# Side-chain changes in a minibinder against a Toprim domain protein

A phenylalanine set among leucines and isoleucines marked the site studied on the target, a Toprim domain-containing protein from Candidatus Woesearchaeota. A 72-residue helical minibinder was modelled against it. All structures and effects on binding came from computational prediction, not laboratory measurement.

Target sequence: MQAQDNKILLANPIERALKLDCAVIVEGIRDKRALKTLGFRHVFTINKPLYALAEEVASCYKQVIILTDLDAEGKRLYRRLKRELQRLGVRIEDGFRLAILRHTKIRQIEGLRSVENV

Starting binder: QSARELIRAIARGPGVSIVHGFAMEYLGERVLSARSEEERERAKERLLEVMRDYAGQRISEETLREVEAALQ

This is the structural model for those sequences.
Amino acid sequence: MQAQDNKILLANPIERALKLDCAVIVEGIRDKRALKTLGFRHVFTINKPLYALAEEVASCYKQVIILTDLDAEGKRLYRRLKRELQRLGVRIEDGFRLAILRHTKIRQIEGLRSVENV
Amino acid sequence: QSARELIRAIARGPGVSIVHGFAMEYLGERVLSARSEEERERAKERLLEVMRDYAGQRISEETLREVEAALQ
């Protein structure tokens, strides 16, 4: 079951996202390097005001994946970027982001179960 | 299996973003599940490349050597 879970939770989402070949927005340069190592080709960092970043992405791309961290600040960045991009007619693809969230939540649940059983 | 646990611990360590950690775990599983030596070596090189991005700040050279040894 471990190998099958990893295929569903890790490999399949990445492979689907790579096939989209769309823009991907991440918070920082290390995130960008990691995604380019995985084969993502159109990765942007948040290195300017969000409206300007959204305009830059929208000028060349019709679809975007937004991958900010899942803490309060990262969720705020996601909502603001999504709003700006949608106003410019860009589609937000949430499949990969949700896969990362699902992966993270399963690990949190396993950790909580271990603590409760001690 | 100890390789998987080591990679997971690094990927979930302090200062590692969810994007970076997810990439490490994905590449680690690619190494462990590779069906050919060529696939395994390519995945290993990519994994170490991602991990080296944190070398000298969050992940020591000793830790990188431990990962390399665990993936033999």

Each candidate was made from the template, meaning the best design up to that point. Changed residues always belong to the binder.

## 1. Ile10→Phe

Ile10, in helix 1, had no stable contact with the target. For the modelled complex, Ile10→Phe was an affinity-reducing change. Phe10 found no steady partner either, and binder Val50 lost its contact with target Ala34. The larger ring may have disturbed the binder's own packing.

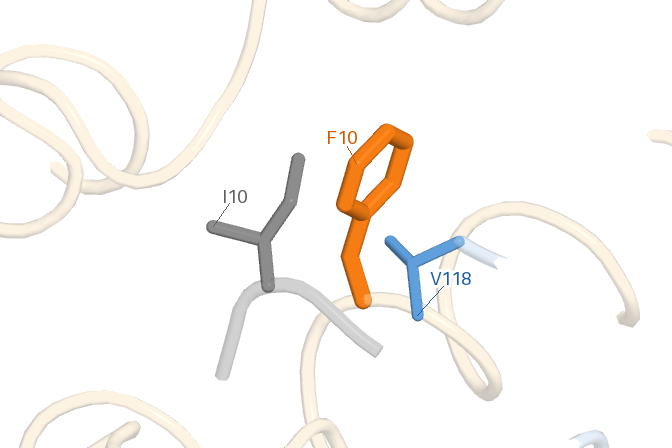
Ile10→Phe near target Val118, with the old side chain gray, the new one orange and the target blue. Here and below, any dashes link polar atoms that lie close in one sampled model; the text goes by what most predictions agree on, which may be fewer bonds.

## 2. Phe22→Lys

Phe22, in helix 2, sat among target Leu10, Ile14, Phe96 and Ile100. Versus the template, Phe22→Lys was predicted to give a far weaker binder. The candidate could not be placed reliably, probably because a charged amine is costly to bury among nonpolar side chains.

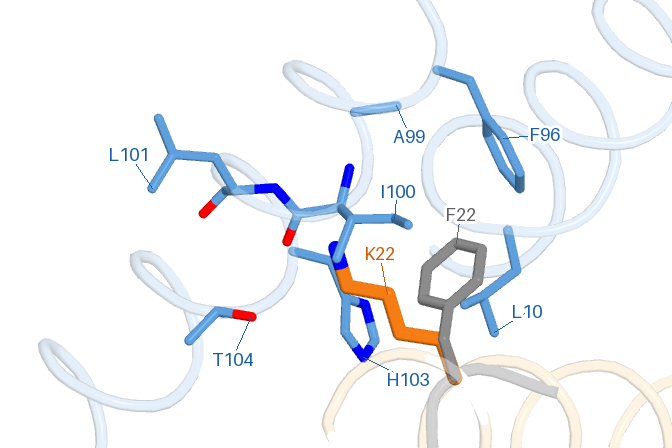
Phe22→Lys superposed on the template's pose, with target Leu10, Phe96 and Ile100.

## 3. Val19→Ile/Tyr26→Gly

In helix 2, Val19 touched target Asp31, Leu35 and Leu67, while Tyr26 covered target Ala11, Ile14 and Leu38. With both changes, the binder ranked below the template in predicted affinity. Ile19 kept the same partners, but Gly26 only grazed the target, and binder Ile18 lost packing against target Asp69 and Ile100. Replacing a ring with helix-weakening glycine was the likelier cause, although neither change was tested alone.

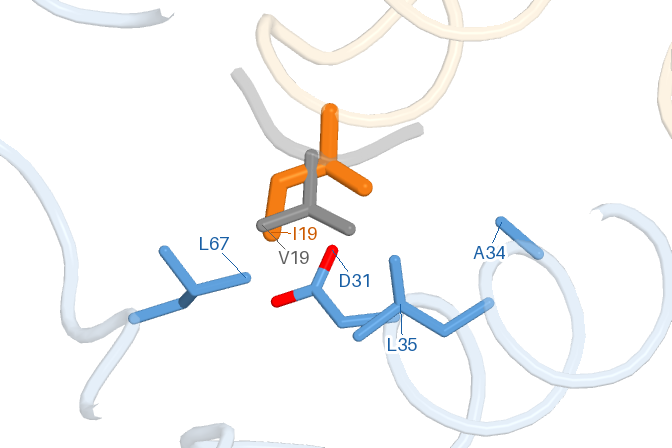
Val19→Ile with target Asp31, Ala34, Leu35 and Leu67.

## 4. Arg8→Asp/Ile18→Arg

Arg8, in helix 1, had no steady target partner. Ile18, in helix 2, met target Asp69, Leu70 and Ile100, with a backbone hydrogen bond to Asp69. Predicted binding went down sharply, and no dependable complex emerged. A long, charged arginine may have fitted poorly beside the nonpolar residues, but Asp8 could also have contributed.

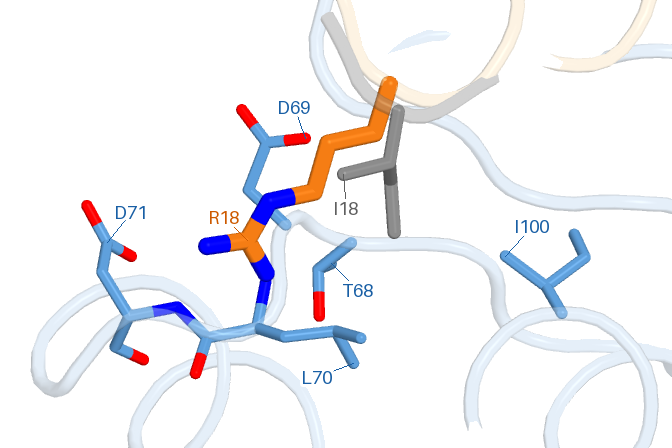
Ile18→Arg superposed on the template's pose, with target Asp69, Leu70 and Ile100.

## 5. Arg8→Val/Phe22→Val

Arg8 lacked stable target contacts, whereas Phe22 filled the hydrophobic patch around target Phe96. The computed call on this pair was far worse. Val8 remained unengaged, and Val22 kept target Phe96 and Ile100 but lost Leu10 and Ile14. Valine was probably too short to span the patch, though the pairing left its share uncertain.

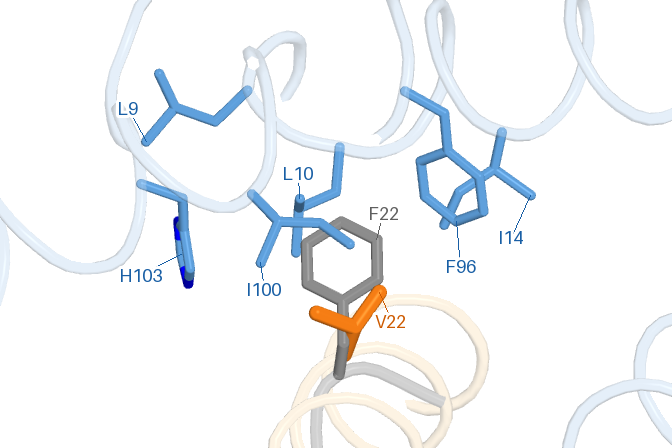
Phe22→Val with target Leu10, Ile14, Phe96 and Ile100.

## 6. Arg12→Phe/Val50→Phe

Arg12, in helix 1, lay against the like-charged target Arg107, and Val50, in helix 3, touched target Ala34 and Thr37. In the modelled complex, the pair was affinity-reducing. Phe12 rested on target His103 and Arg107, while Phe50 kept only Ala34. Binder Asp53 also lost its salt bridge to target Arg33, suggesting that bulk at position 50 may have shifted helix 3.

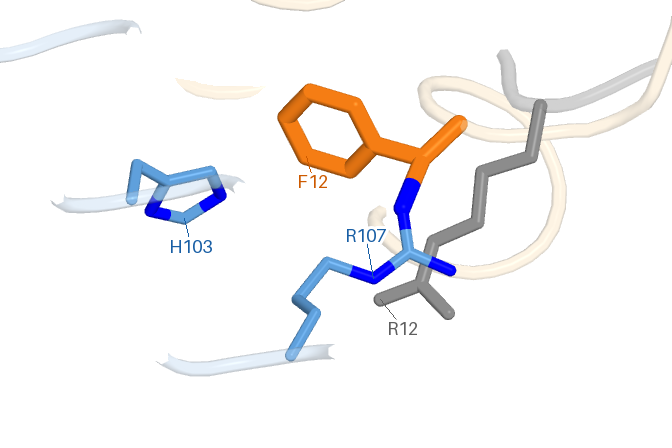
Arg12→Phe with target His103 and Arg107.

## 7. Val19→Ala

Val19 nestled against target Asp31, Leu35 and Leu67. Versus the template, the Val19→Ala variant was predicted to be much the weaker binder. Its position on the target was unresolved. Removing valine's branches probably left a gap where close packing was needed.

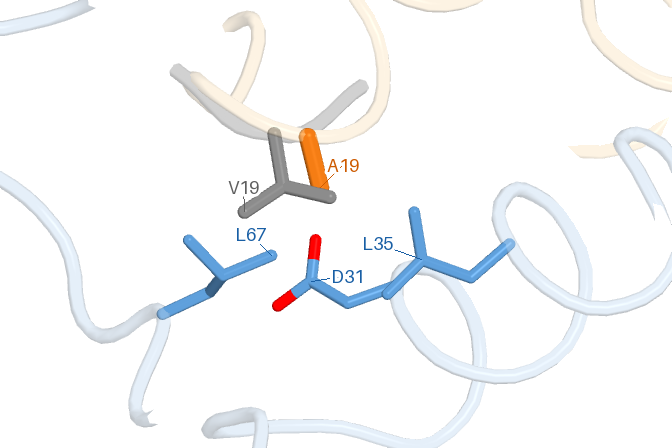
Val19→Ala with target Asp31, Leu35 and Leu67.

## 8. Arg12→Phe/Ile18→Ala

Arg12 faced target Arg107, and Ile18 contacted target Asp69, Leu70 and Ile100. With these changes, the binder ranked above the template in predicted affinity and replaced it. Phe12 lay against Arg107, and Ala18 retained only Leu70. Binder Arg8 gained a salt bridge to target Glu110, and binder Glu25 added packing against target Arg107. Relief of charge repulsion was a plausible reason, as was an easier fit beside the target's loop, but neither change was isolated.

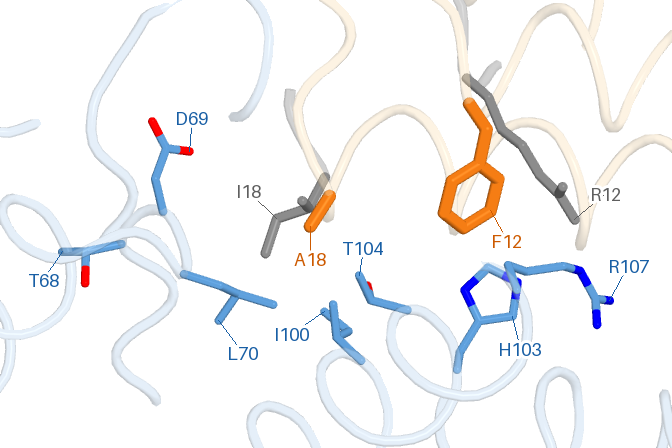
Arg12→Phe/Ile18→Ala with target Asp69, Leu70, Ile100 and Arg107.

## 9. Asp53→Val

Asp53, in helix 3, formed a salt bridge with target Arg33 and met target Arg30 through packing and a backbone hydrogen bond. With Asp53→Val, predicted binding stayed about level, and the template was kept. Val53 preserved only the packing against Arg30. The polar contacts apparently added little, as often happens where water competes for them.

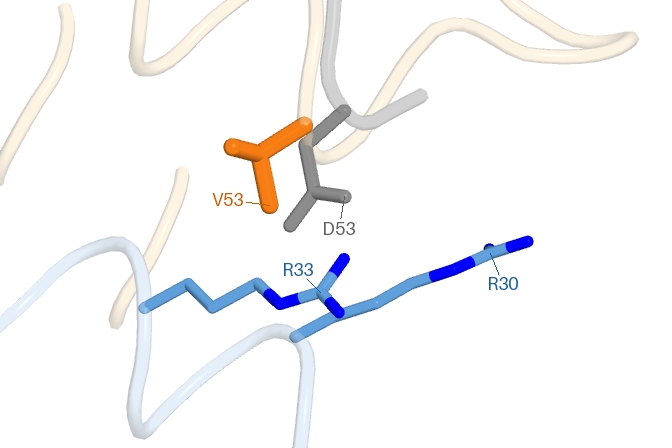
Asp53→Val with target Arg30 and Arg33.

## 10. Arg8→Gln

Arg8 now paired with target Glu110 while lying against the positive target Arg107. The computed call on Arg8→Gln was no clear difference. Gln8 still touched Arg107 but formed no salt bridge, so losing an attraction and a repulsion together may have balanced out.

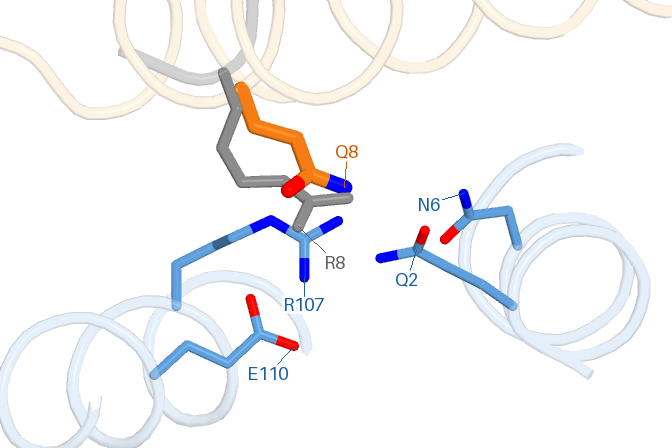
Arg8→Gln with target Gln2, Asn6, Arg107 and Glu110.

## 11. Arg4→Gln

Arg4, in helix 1, only brushed target Asn6. For the modelled complex, Arg4→Gln was essentially affinity-neutral. Gln4 had no steady partner, binder Arg8 lost its bridge to target Glu110, and binder Glu29 lost packing against Asn6. These peripheral contacts seemed to matter little.

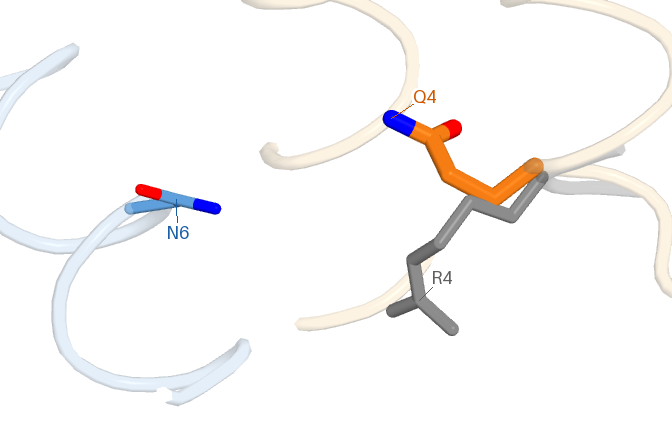
Arg4→Gln with target Asn6.

## 12. Ala18→Gly

Ala18 rested against target Leu70. Versus the template, the Ala18→Gly variant was predicted to be about as good a binder, and alanine stayed. Gly18 gave up Leu70 and made only glancing contact with target Ile100 and Thr104, suggesting that the methyl group contributed little.

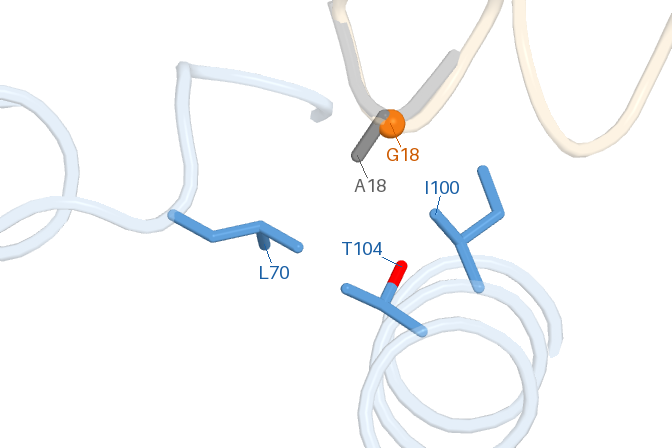
Ala18→Gly with target Leu70, Ile100 and Thr104.

## 13. Ala23→Ser

Ala23, in helix 2, sat against target Leu38. With Ala23→Ser, the binder ranked far below the template in predicted affinity. No trustworthy arrangement was found. The added hydroxyl probably had to shed water in a tight, nonpolar spot without gaining a hydrogen bond in return.

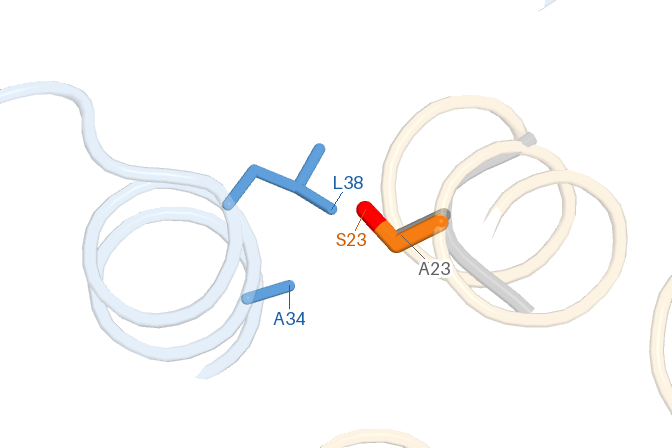
Ala23→Ser superposed on the template's pose, with target Ala34 and Leu38.

## 14. Tyr26→Gln

Tyr26 spanned target Leu10, Ala11, Ile14 and Leu38. Expected binding fell steeply with Tyr26→Gln, and the candidate had no well-defined placement. A flexible, polar amide presumably could not replace a broad ring on this hydrophobic surface, consistent with the earlier candidate carrying Gly26.

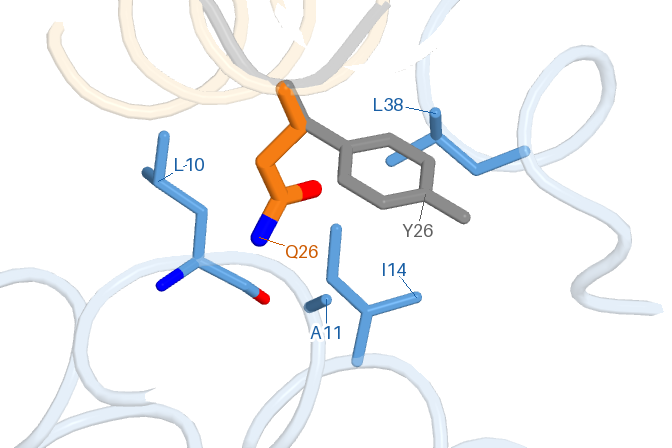
Tyr26→Gln superposed on the template's pose, with target Leu10, Ala11, Ile14 and Leu38.

## 15. Asp53→Tyr

Asp53 engaged target Arg30 and Arg33. The computed call on Asp53→Tyr was far worse, with a complex too uncertain to yield contacts. Because valine had been tolerated here, crowding by the large ring was a likelier explanation than loss of the charge.

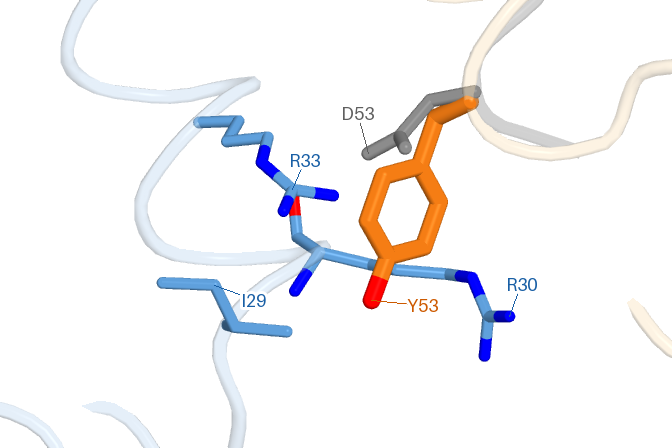
Asp53→Tyr superposed on the template's pose, with target Ile29, Arg30 and Arg33.

## 16. Gln57→Leu

Gln57, in the loop after helix 3, hydrogen-bonded to target Arg30. In the modelled complex, Gln57→Leu was roughly affinity-neutral and was not retained. Leu57 merely skimmed Arg30, so that hydrogen bond appeared dispensable.

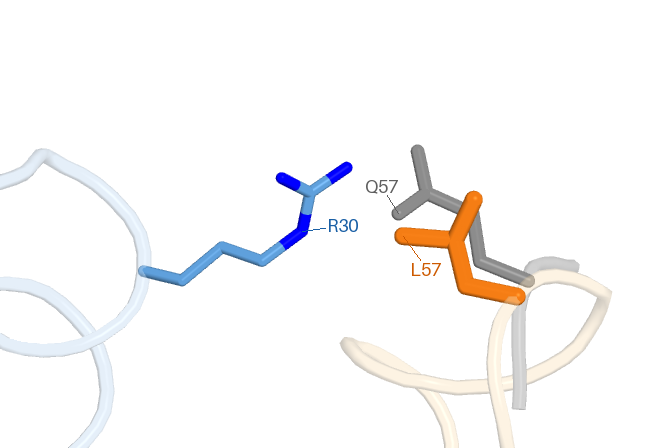
Gln57→Leu with target Arg30.

## 17. Tyr54→Ala

Tyr54, in helix 3, leaned on target Arg30. Versus the template, the Tyr54→Ala variant was predicted to be the stronger binder and was carried forward. Ala54 scarcely reached Arg30, while binder Glu49 gained a hydrogen bond to target Thr37. Removing the ring may have let helix 3 settle more comfortably.

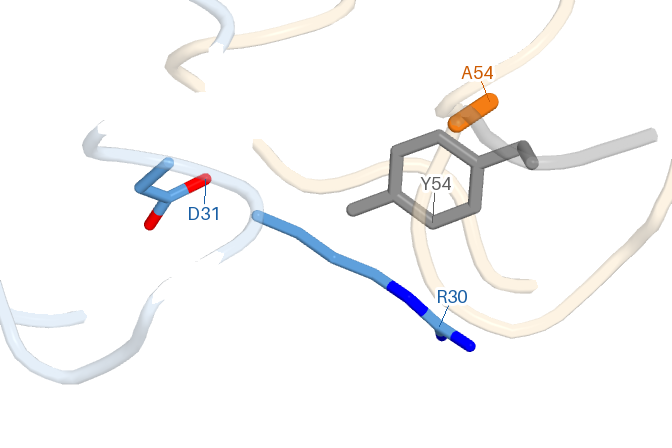
Tyr54→Ala with target Arg30 and Asp31.

## 18. Phe22→Ile

In this template, Phe22 contacted target Leu10, Phe96, Ile100 and His103. With Phe22→Ile, the binder ranked below the template in predicted affinity. Ile22 kept only Ile100 and His103. Binder Tyr26 traded target Leu10 for a hydrogen bond to target Glu15, and binder Glu29 lost target Asn6. As with valine, a branched nonpolar side chain seemed to lack the ring's reach.

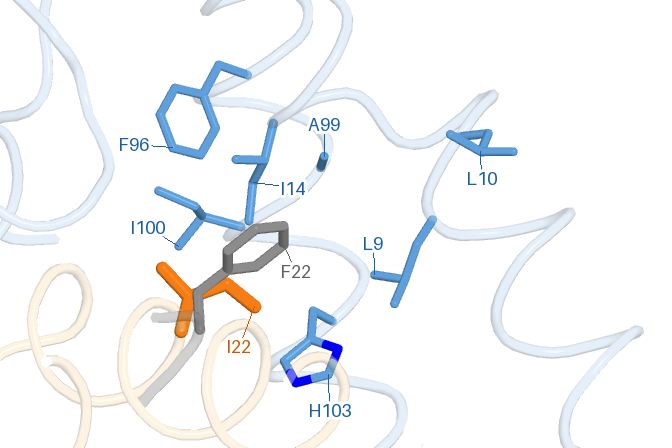
Phe22→Ile with target Leu10, Phe96, Ile100 and His103.

## 19. Ala55→Tyr

Ala55, in helix 3, made marginal contact with target Arg30. Predicted binding went up with Ala55→Tyr, and the change was kept. Tyr55 itself still hardly touched Arg30, but binder Asp53 and Ala54 gained backbone hydrogen bonds to it, and binder Phe22 reached target Ala99. The tyrosine's own contacts did not explain the gain, which may have been indirect.

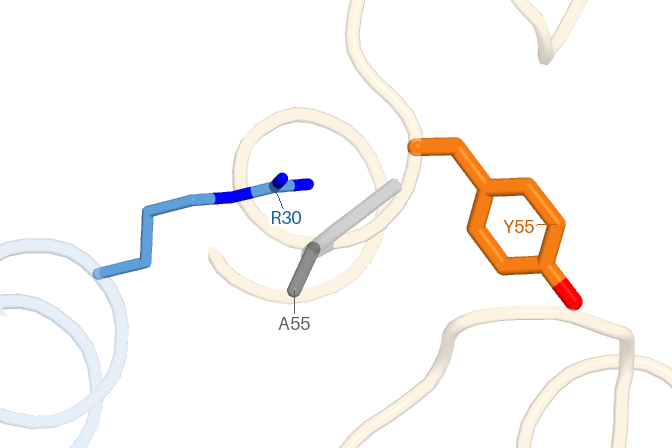
Ala55→Tyr with target Arg30, the previous binder superposed on the new pose.

## Final design and target preferences

The best design carried Arg12→Phe/Ile18→Ala/Tyr54→Ala/Ala55→Tyr and was predicted to bind far better than the starting binder, with a confidently modelled interface.

Final binder: QSARELIRAIAFGPGVSAVHGFAMEYLGERVLSARSEEERERAKERLLEVMRDAYGQRISEETLREVEAALQ

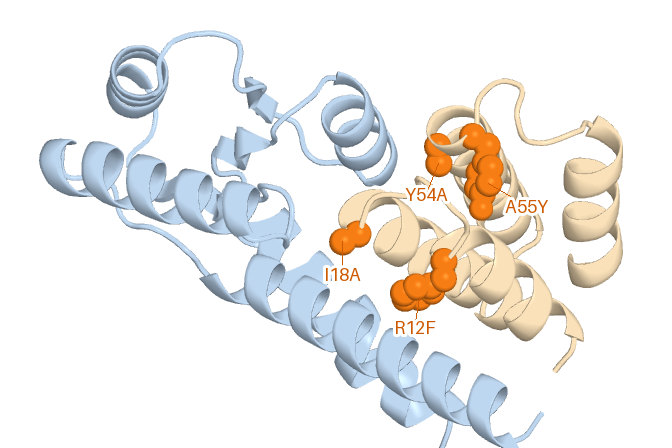
The final complex, with the target pale blue, the binder pale orange and side chains that differ from the start as orange spheres.

The predictions favored a closely fitted hydrophobic face on binder helix 2. This meant phenylalanine at position 22 for the patch around target Phe96 and Ile100, and a broad ring at 26 across target Leu10, Ile14 and Leu38. It also meant valine's bulk at 19 against target Leu35 and Leu67, and a small nonpolar residue at 23 against Leu38.

Around that core, the favored design paired an uncharged ring at binder position 12, beside target Arg107, with a small residue at 18. Near target Arg30, it held alanine at 54 and tyrosine at 55. The polar contacts of binder positions 8, 53 and 57 could each be given up at little predicted cost. The predictions argued against polar replacements at 22, 23 and 26, smaller side chains at 19 and 22, and large rings at 10, 53 and possibly 50.